Scientist: How does a small helical binder cover a surface where greasy side chains lie beside glycines, amides and an arginine? That is the problem posed by this GAF domain-containing protein from Thermoactinomycetaceae.

The target sequence is: MDKADLLDEIRLEVGDLIDKHRKDLPLMFQKVCAHIQRRVEDYQGVAVYLTEYPEFIRRHESGSIGLPPVQKFGEGPLSITAVRGGLYRERNLNRILICIPLYLRQNVYGIFVVESNPLSHIHDEDITLFTEICSSFENRLIAYYQPDIEEPDFFDDDLV

The starting minibinder is: MEEFDFSDKEVRNAFKIFFHLLSKNNYDGLRYLLKKVDDDEDSDFDDEFDKLFDFFRKKLKEQ

Structure prediction before any mutation:
Amino acid sequence: MDKADLLDEIRLEVGDLIDKHRKDLPLMFQKVCAHIQRRVEDYQGVAVYLTEYPEFIRRHESGSIGLPPVQKFGEGPLSITAVRGGLYRERNLNRILICIPLYLRQNVYGIFVVESNPLSHIHDEDITLFTEICSSFENRLIAYYQPDIEEPDFFDDDLV
Amino acid sequence: MEEFDFSDKEVRNAFKIFFHLLSKNNYDGLRYLLKKVDDDEDSDFDDEFDKLFDFFRKKLKEQ
């Protein structure tokens, strides 16, 4: 399968997973991390770190992430990601690392992380997929933490 | 007090992290992150970010 076709397929499948698990954020994050990590050979590890002041803590992961499961503020690439306010890419002899901040309203809720082999070909289309996934996560976070904007439930009769 | 536009979520969160480090006297962490943003050729930091970085650079010099 052509890589562009594969990533297009993954985009649709992730959208379905996010919608399916819309009321269970931990499961949603875990299912998405596992899905993309298993579908793309180059993605050695996929994780979501959550901001748990004053640290970033890895709460969801699939595969192998070389970063520590706990990073304090001021230490390492997750802090760099948060202070630059956008996608952070790091490449060294051991890995390629992509870090993207996840915002809830005005706060960094967490950081989405993909690690790949340093010989991998991480291109613009991979970056586009990651940014689209993160945008979808952010939209779901807003919906989840605003109960008065939840989707209609035809069997919800709290007001009846 | 220096005026920052905290409606910009990126600036607001950078400030929170830098301020945490300053408040804990973690000058090594503050120095580390400021060096990383100085070396960051891929970011297009606006005037608000530059004000933020300069504010914390000044605080480091006072130590």

Colleague: The binder's first helix runs across target residues Y53, F73, V83 and Q106 to V108. Its second helix lies against the target's I80, and the following loop meets R84. All the structures and binding changes here are computational predictions, not observations.

Scientist: Call the best binder so far the template, beginning with this one. What does Y to F at position 32 do?

Colleague: Predicted binding is about the same. In helix 2, the tyrosine touches target E75, G76 and I80. Phenylalanine keeps the latter two, so the hydroxyl seems dispensable. The template stays as it is.

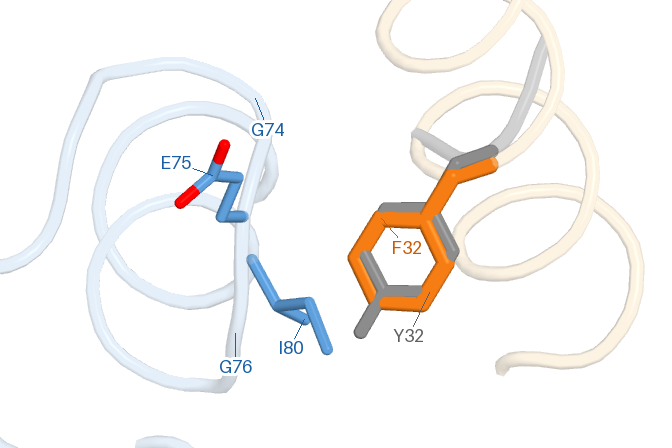
Y to F at position 32, old side chain gray and new orange, with target G74, E75, G76 and I80 in blue. Here and below, any dashes link polar atoms that lie close in one sampled model; a bond that most other predictions lack is treated as absent in the text.

Scientist: And L to M at position 21, in helix 1?

Colleague: That mutant is predicted to bind far worse. Both side chains rest on target F73 and G74, so the contacts don't explain it. Perhaps branched leucine fits this spot better than the longer, more flexible methionine.

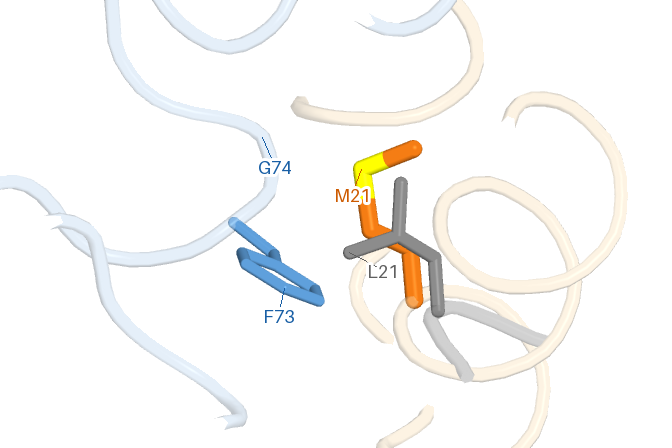
L to M at position 21, beside target F73 and G74.

Scientist: What about D to Q at position 40, in the loop?

Colleague: The predicted effect is roughly neutral. Aspartate's salt bridge to target R84 goes, and glutamine leans on target Y88 instead. Either the bridge adds little or the new contact compensates.

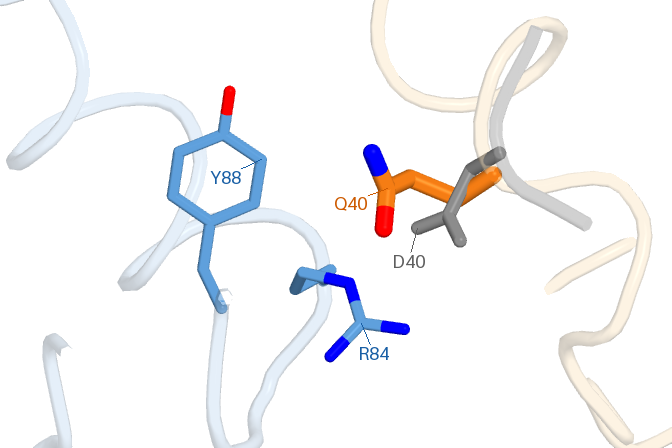
D to Q at position 40, with target R84 and Y88.

Scientist: How does L to F at position 33 fare?

Colleague: It comes out far behind in the prediction. From helix 2, leucine nestles against target G74, S79 and I80. The mutant can't be placed reliably, so crowding by the larger ring is only an inference.

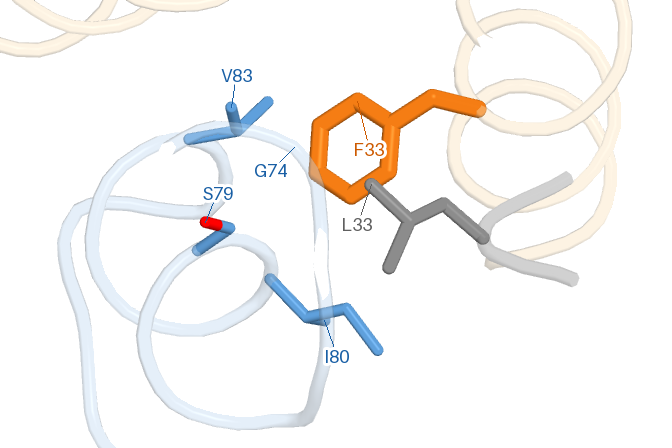
L to F at position 33, with target G74, S79, I80 and V83.

Scientist: Take F to I at position 18, in helix 1.

Colleague: Predicted binding is much weaker. Phenylalanine reaches target V83, whereas isoleucine has no lasting contact. Binder F49 and F53 now meet V83, but binder E10, I17 and L21 lose target G85, A82 and F73, respectively. The ring may help seat the whole helix.

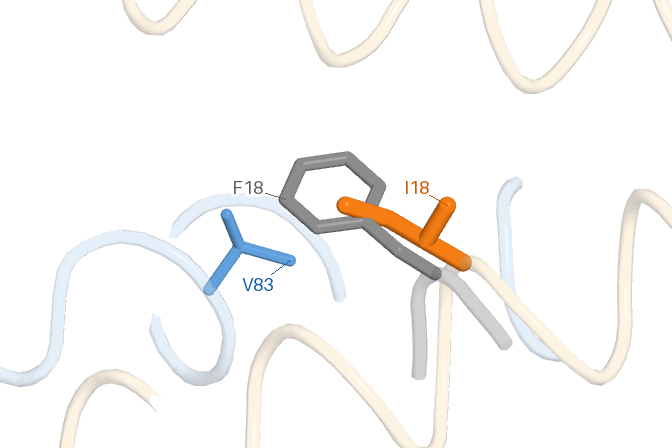
F to I at position 18, near target V83.

Scientist: Suppose we combine K to M at position 9, R to N at position 12, L to F at position 21 and F to L at position 49.

Colleague: The predicted effect is strongly negative. In the template, K9 lies on target Y103 and Q106, R12 hydrogen-bonds to target Q106 and N107, L21 covers target F73, and F49 grazes the site. The mutant has no dependable placement, and no single mutation can be blamed.

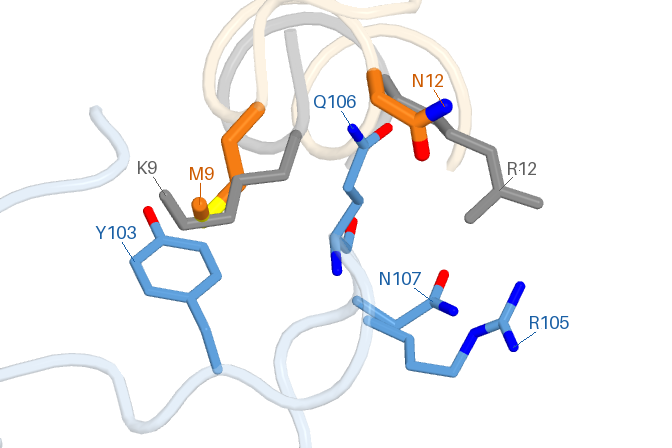
K to M at position 9 and R to N at position 12, with target Y103, Q106 and N107.

Scientist: What happens with I to E at position 17?

Colleague: It is predicted to bind far worse. This helix 1 isoleucine sits among target F73, A82 and V83, all nonpolar. The mutant's position is uncertain, but burying a carboxylate there would probably cost hydration without supplying a partner for the charge.

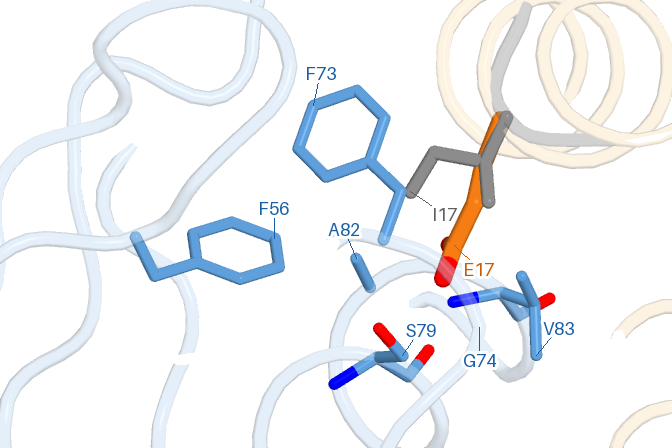
I to E at position 17, laid onto the template's pose, with target F73, A82 and V83.

Scientist: How about K to H at position 9, R to M at position 12, L to V at position 21 and Y to L at position 32?

Colleague: Together they come out far behind in the prediction, with no trustworthy arrangement of the complex. The original residues touch both the target's Q106 region and its F73 to I80 stretch, so the damage could arise in either.

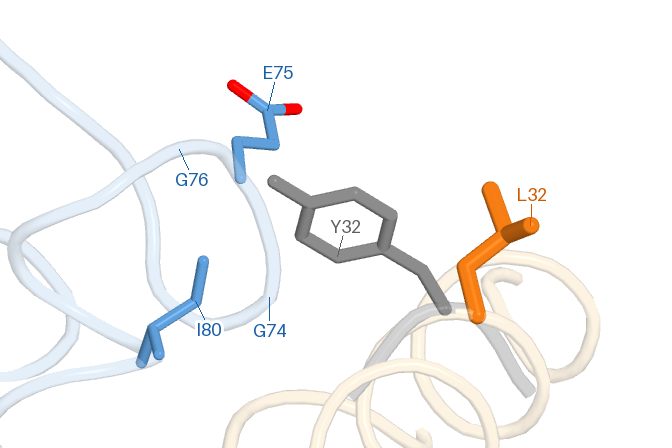
Y to L at position 32, laid onto the template's pose, with target E75, G76 and I80.

Scientist: And E to D at position 10, in helix 1?

Colleague: Predicted binding hardly changes. Glutamate rests on target G85, which the shorter aspartate only brushes, and binder R12 stops packing against target Q106. Neither packing contact appears critical.

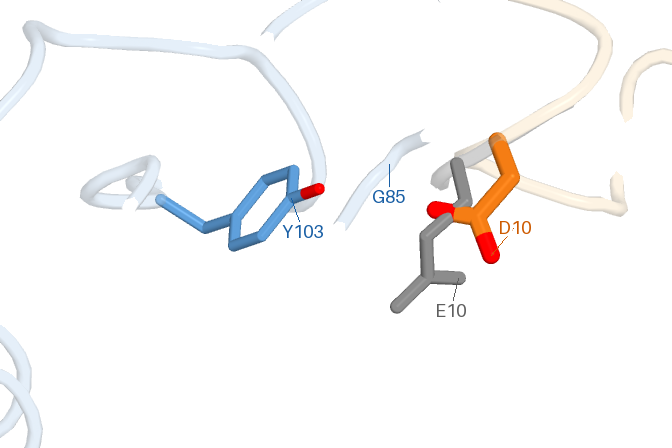
E to D at position 10, with target G85 and Y103.

Scientist: Consider D to E at position 8, A to Y at position 14, F to M at position 18 and D to E at position 40.

Colleague: Predicted binding is much weaker, and the mutant's placement is unresolved. Template residues A14 and F18 both press on target V83, while D8 skims target Q106 and D40 pairs with target R84. Tyrosine may not fit in alanine's space, but these mutations can't be separated.

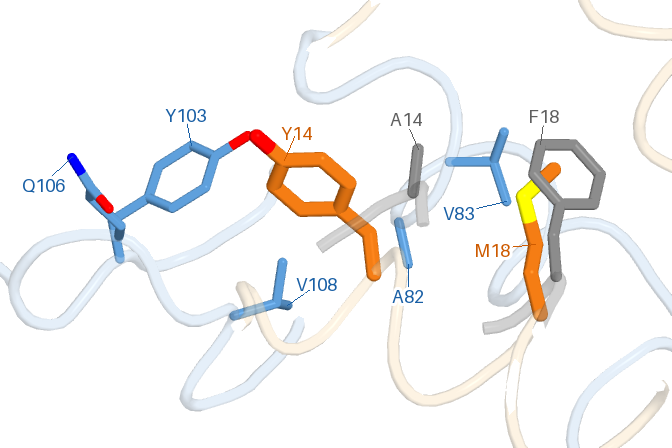
A to Y at position 14 and F to M at position 18, with target A82, V83 and V108.

Scientist: What does F to M at position 49 give, in helix 3?

Colleague: This mutant is predicted to bind better and becomes the template. Phenylalanine just grazes target V83 and R84, methionine grazes only V83, and binder E10 eases off target G85. Those contacts don't explain the gain. Possibly methionine lets the binder's helices settle more comfortably.

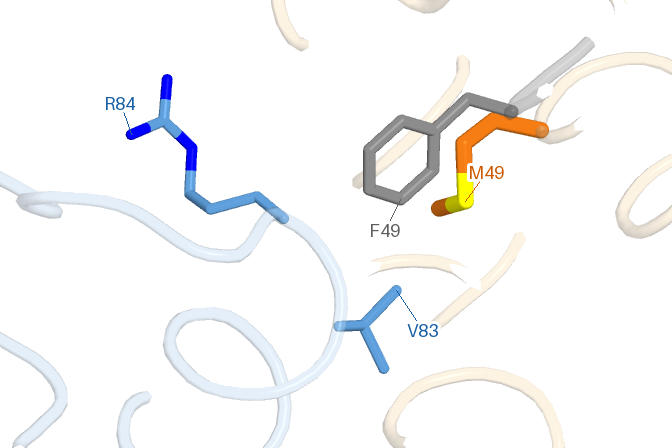
F to M at position 49, near target V83 and R84.

Scientist: On that template, what about R to H at position 12, I to L at position 17, K to E at position 36 and S to W at position 43?

Colleague: The predicted effect is strongly negative. Binder H12 and E36 keep their predecessors' partners, and W43 trades a hydrogen bond to target R84 for packing. Binder L17 retains target F73 but swaps A82 and V83 for S79. Uncovering that nonpolar pair is a plausible cause, though it isn't isolated.

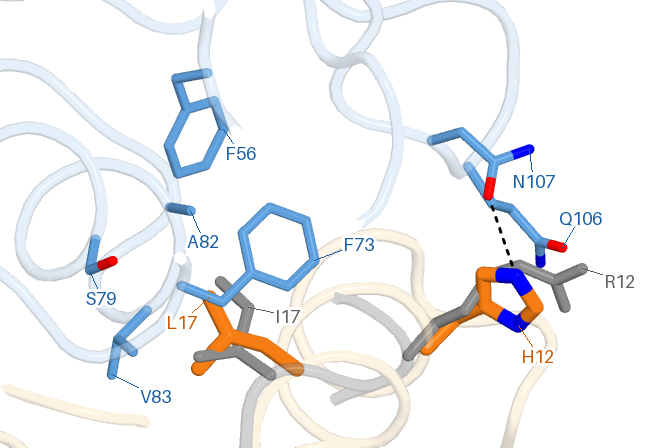
I to L at position 17 and R to H at position 12, with target F73, V83, Q106 and N107.

Scientist: And L to F at position 33, now with M49 in the binder?

Colleague: Again it is predicted to bind far worse. The ring keeps target G74, S79 and I80 and adds V83, while binder I17 gains target S79. However, binder L21 loses target F73, and binder Y32 loses target G76 and I80. The extra bulk seems to lever its neighbours away.

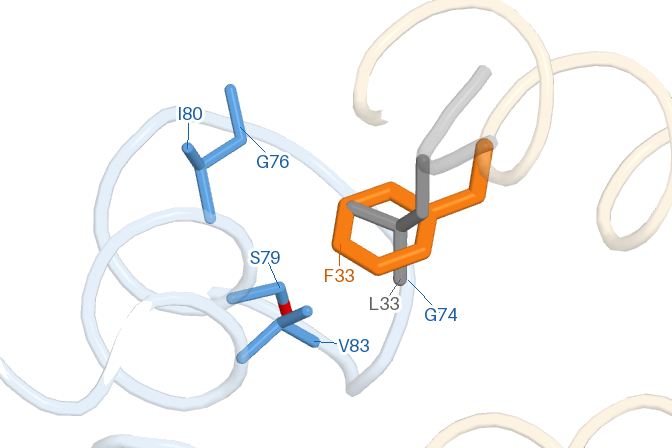
L to F at position 33, with target G76, S79, I80 and V83.

Scientist: What of S to L at position 7?

Colleague: It comes out about level in the prediction. Either residue only skims target Q106 from the loop before helix 1, so leucine probably finds little to bury itself against.

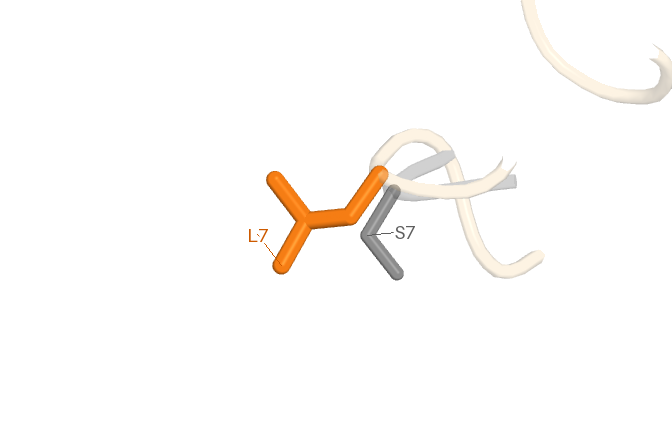
S to L at position 7, with no target residue close enough to draw.

Scientist: How does K to D at position 16 turn out?

Colleague: Predicted binding is weaker. Lysine donates a hydrogen bond from helix 1 to target N107, while aspartate, shorter and oppositely charged, holds no stable contact. A new backbone hydrogen bond from binder S7 to target Q106 apparently doesn't compensate.

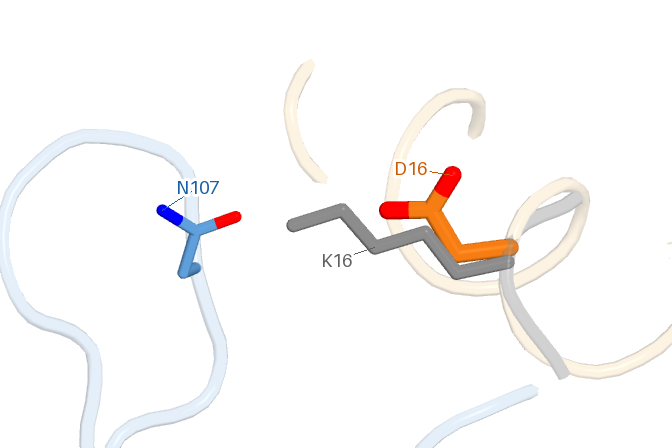
K to D at position 16, near target N107.

Scientist: And H to Y at position 20, a turn along that helix?

Colleague: There is little change in predicted binding. Both rings lie against target Y53, P54 and F73. Histidine's hydrogen bond to Y53 disappears, and binder K16 now touches that residue. Ring packing may matter more here than the bond.

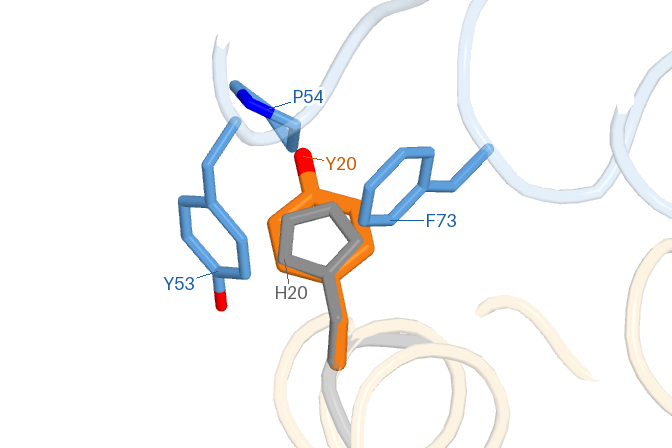
H to Y at position 20, with target Y53, P54 and F73.

Scientist: Take E to K at position 10, Y to F at position 32, D to E at position 42 and S to M at position 43.

Colleague: That mutant comes out ahead in the prediction, and all four mutations enter the template. Binder K10 settles on target G85, which glutamate was only brushing, and M43 packs against target R84 where serine hydrogen-bonded. Binder F32 keeps target G76 and I80, and position 42 still scarcely reaches R84. The new packing may help, but no mutation can take the credit; F32 alone is neutral in the starting binder.

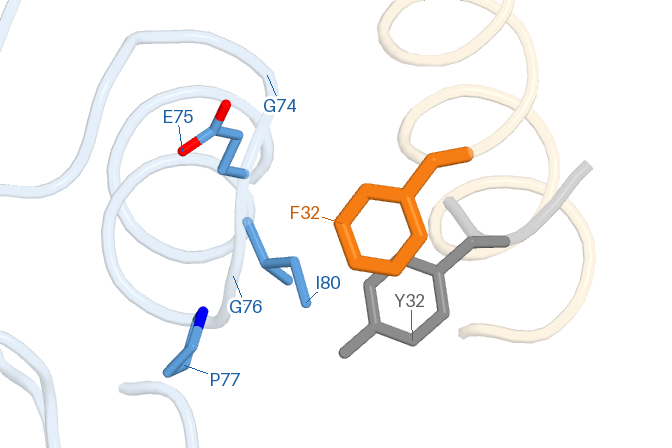
Y to F at position 32, with target G76, P77 and I80.

Scientist: What about K to F at position 10, F to Y at position 18, F to T at position 19 and F to Y at position 53?

Colleague: It is predicted to bind worse, so the template stands. Position 10 still meets target G85, 18 still presses on target V83, 53 still grazes it, and 19 has no stable contact. That leaves the loss unexplained, though added hydroxyls might disturb nonpolar packing.

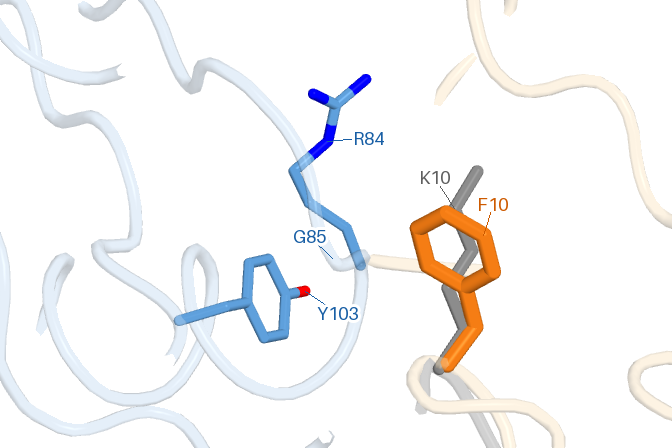
K to F at position 10, with target R84, G85 and Y103.

Scientist: Which design is best overall, and what does this target want?

Colleague: The best carries M49, K10, F32, E42 and M43. It is predicted to bind better than the start, with a confidently modelled interface.

Its sequence is: MEEFDFSDKKVRNAFKIFFHLLSKNNYDGLRFLLKKVDDDEEMDFDDEMDKLFDFFRKKLKEQ

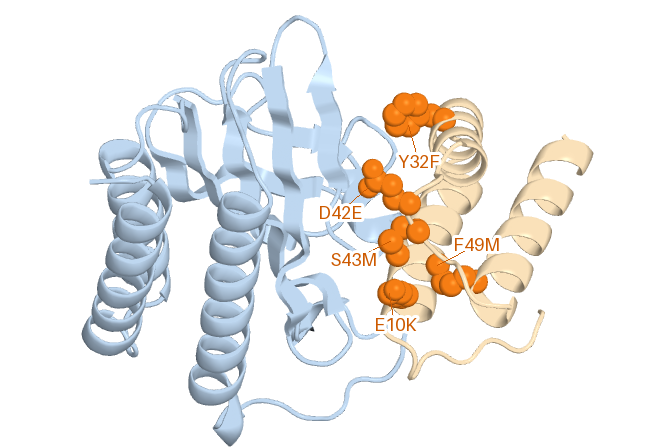
The final complex, target pale blue and binder pale orange, with side chains that differ from the start as orange spheres.

Colleague: The predictions favor a closely fitted nonpolar centre on the binder: isoleucine at 17 over target F73, A82 and V83, phenylalanine at 18 against V83, and leucines at 21 and 33 around G74. Nearby, they favor lysine at 16 for target N107, and accept histidine or tyrosine at 20 and tyrosine or phenylalanine at 32. Binder K9, R12, N13 and A14 also line the interface, though their individual contributions are untested.

The predicted gains lie at the margins, with methionine at 49 and, as a group, K10, F32, E42 and M43. The predictions argue against glutamate at 17, aspartate at 16, isoleucine at 18, methionine at 21 and phenylalanine at 33. At the centre of this site, side-chain shape appears to matter as well as hydrophobicity.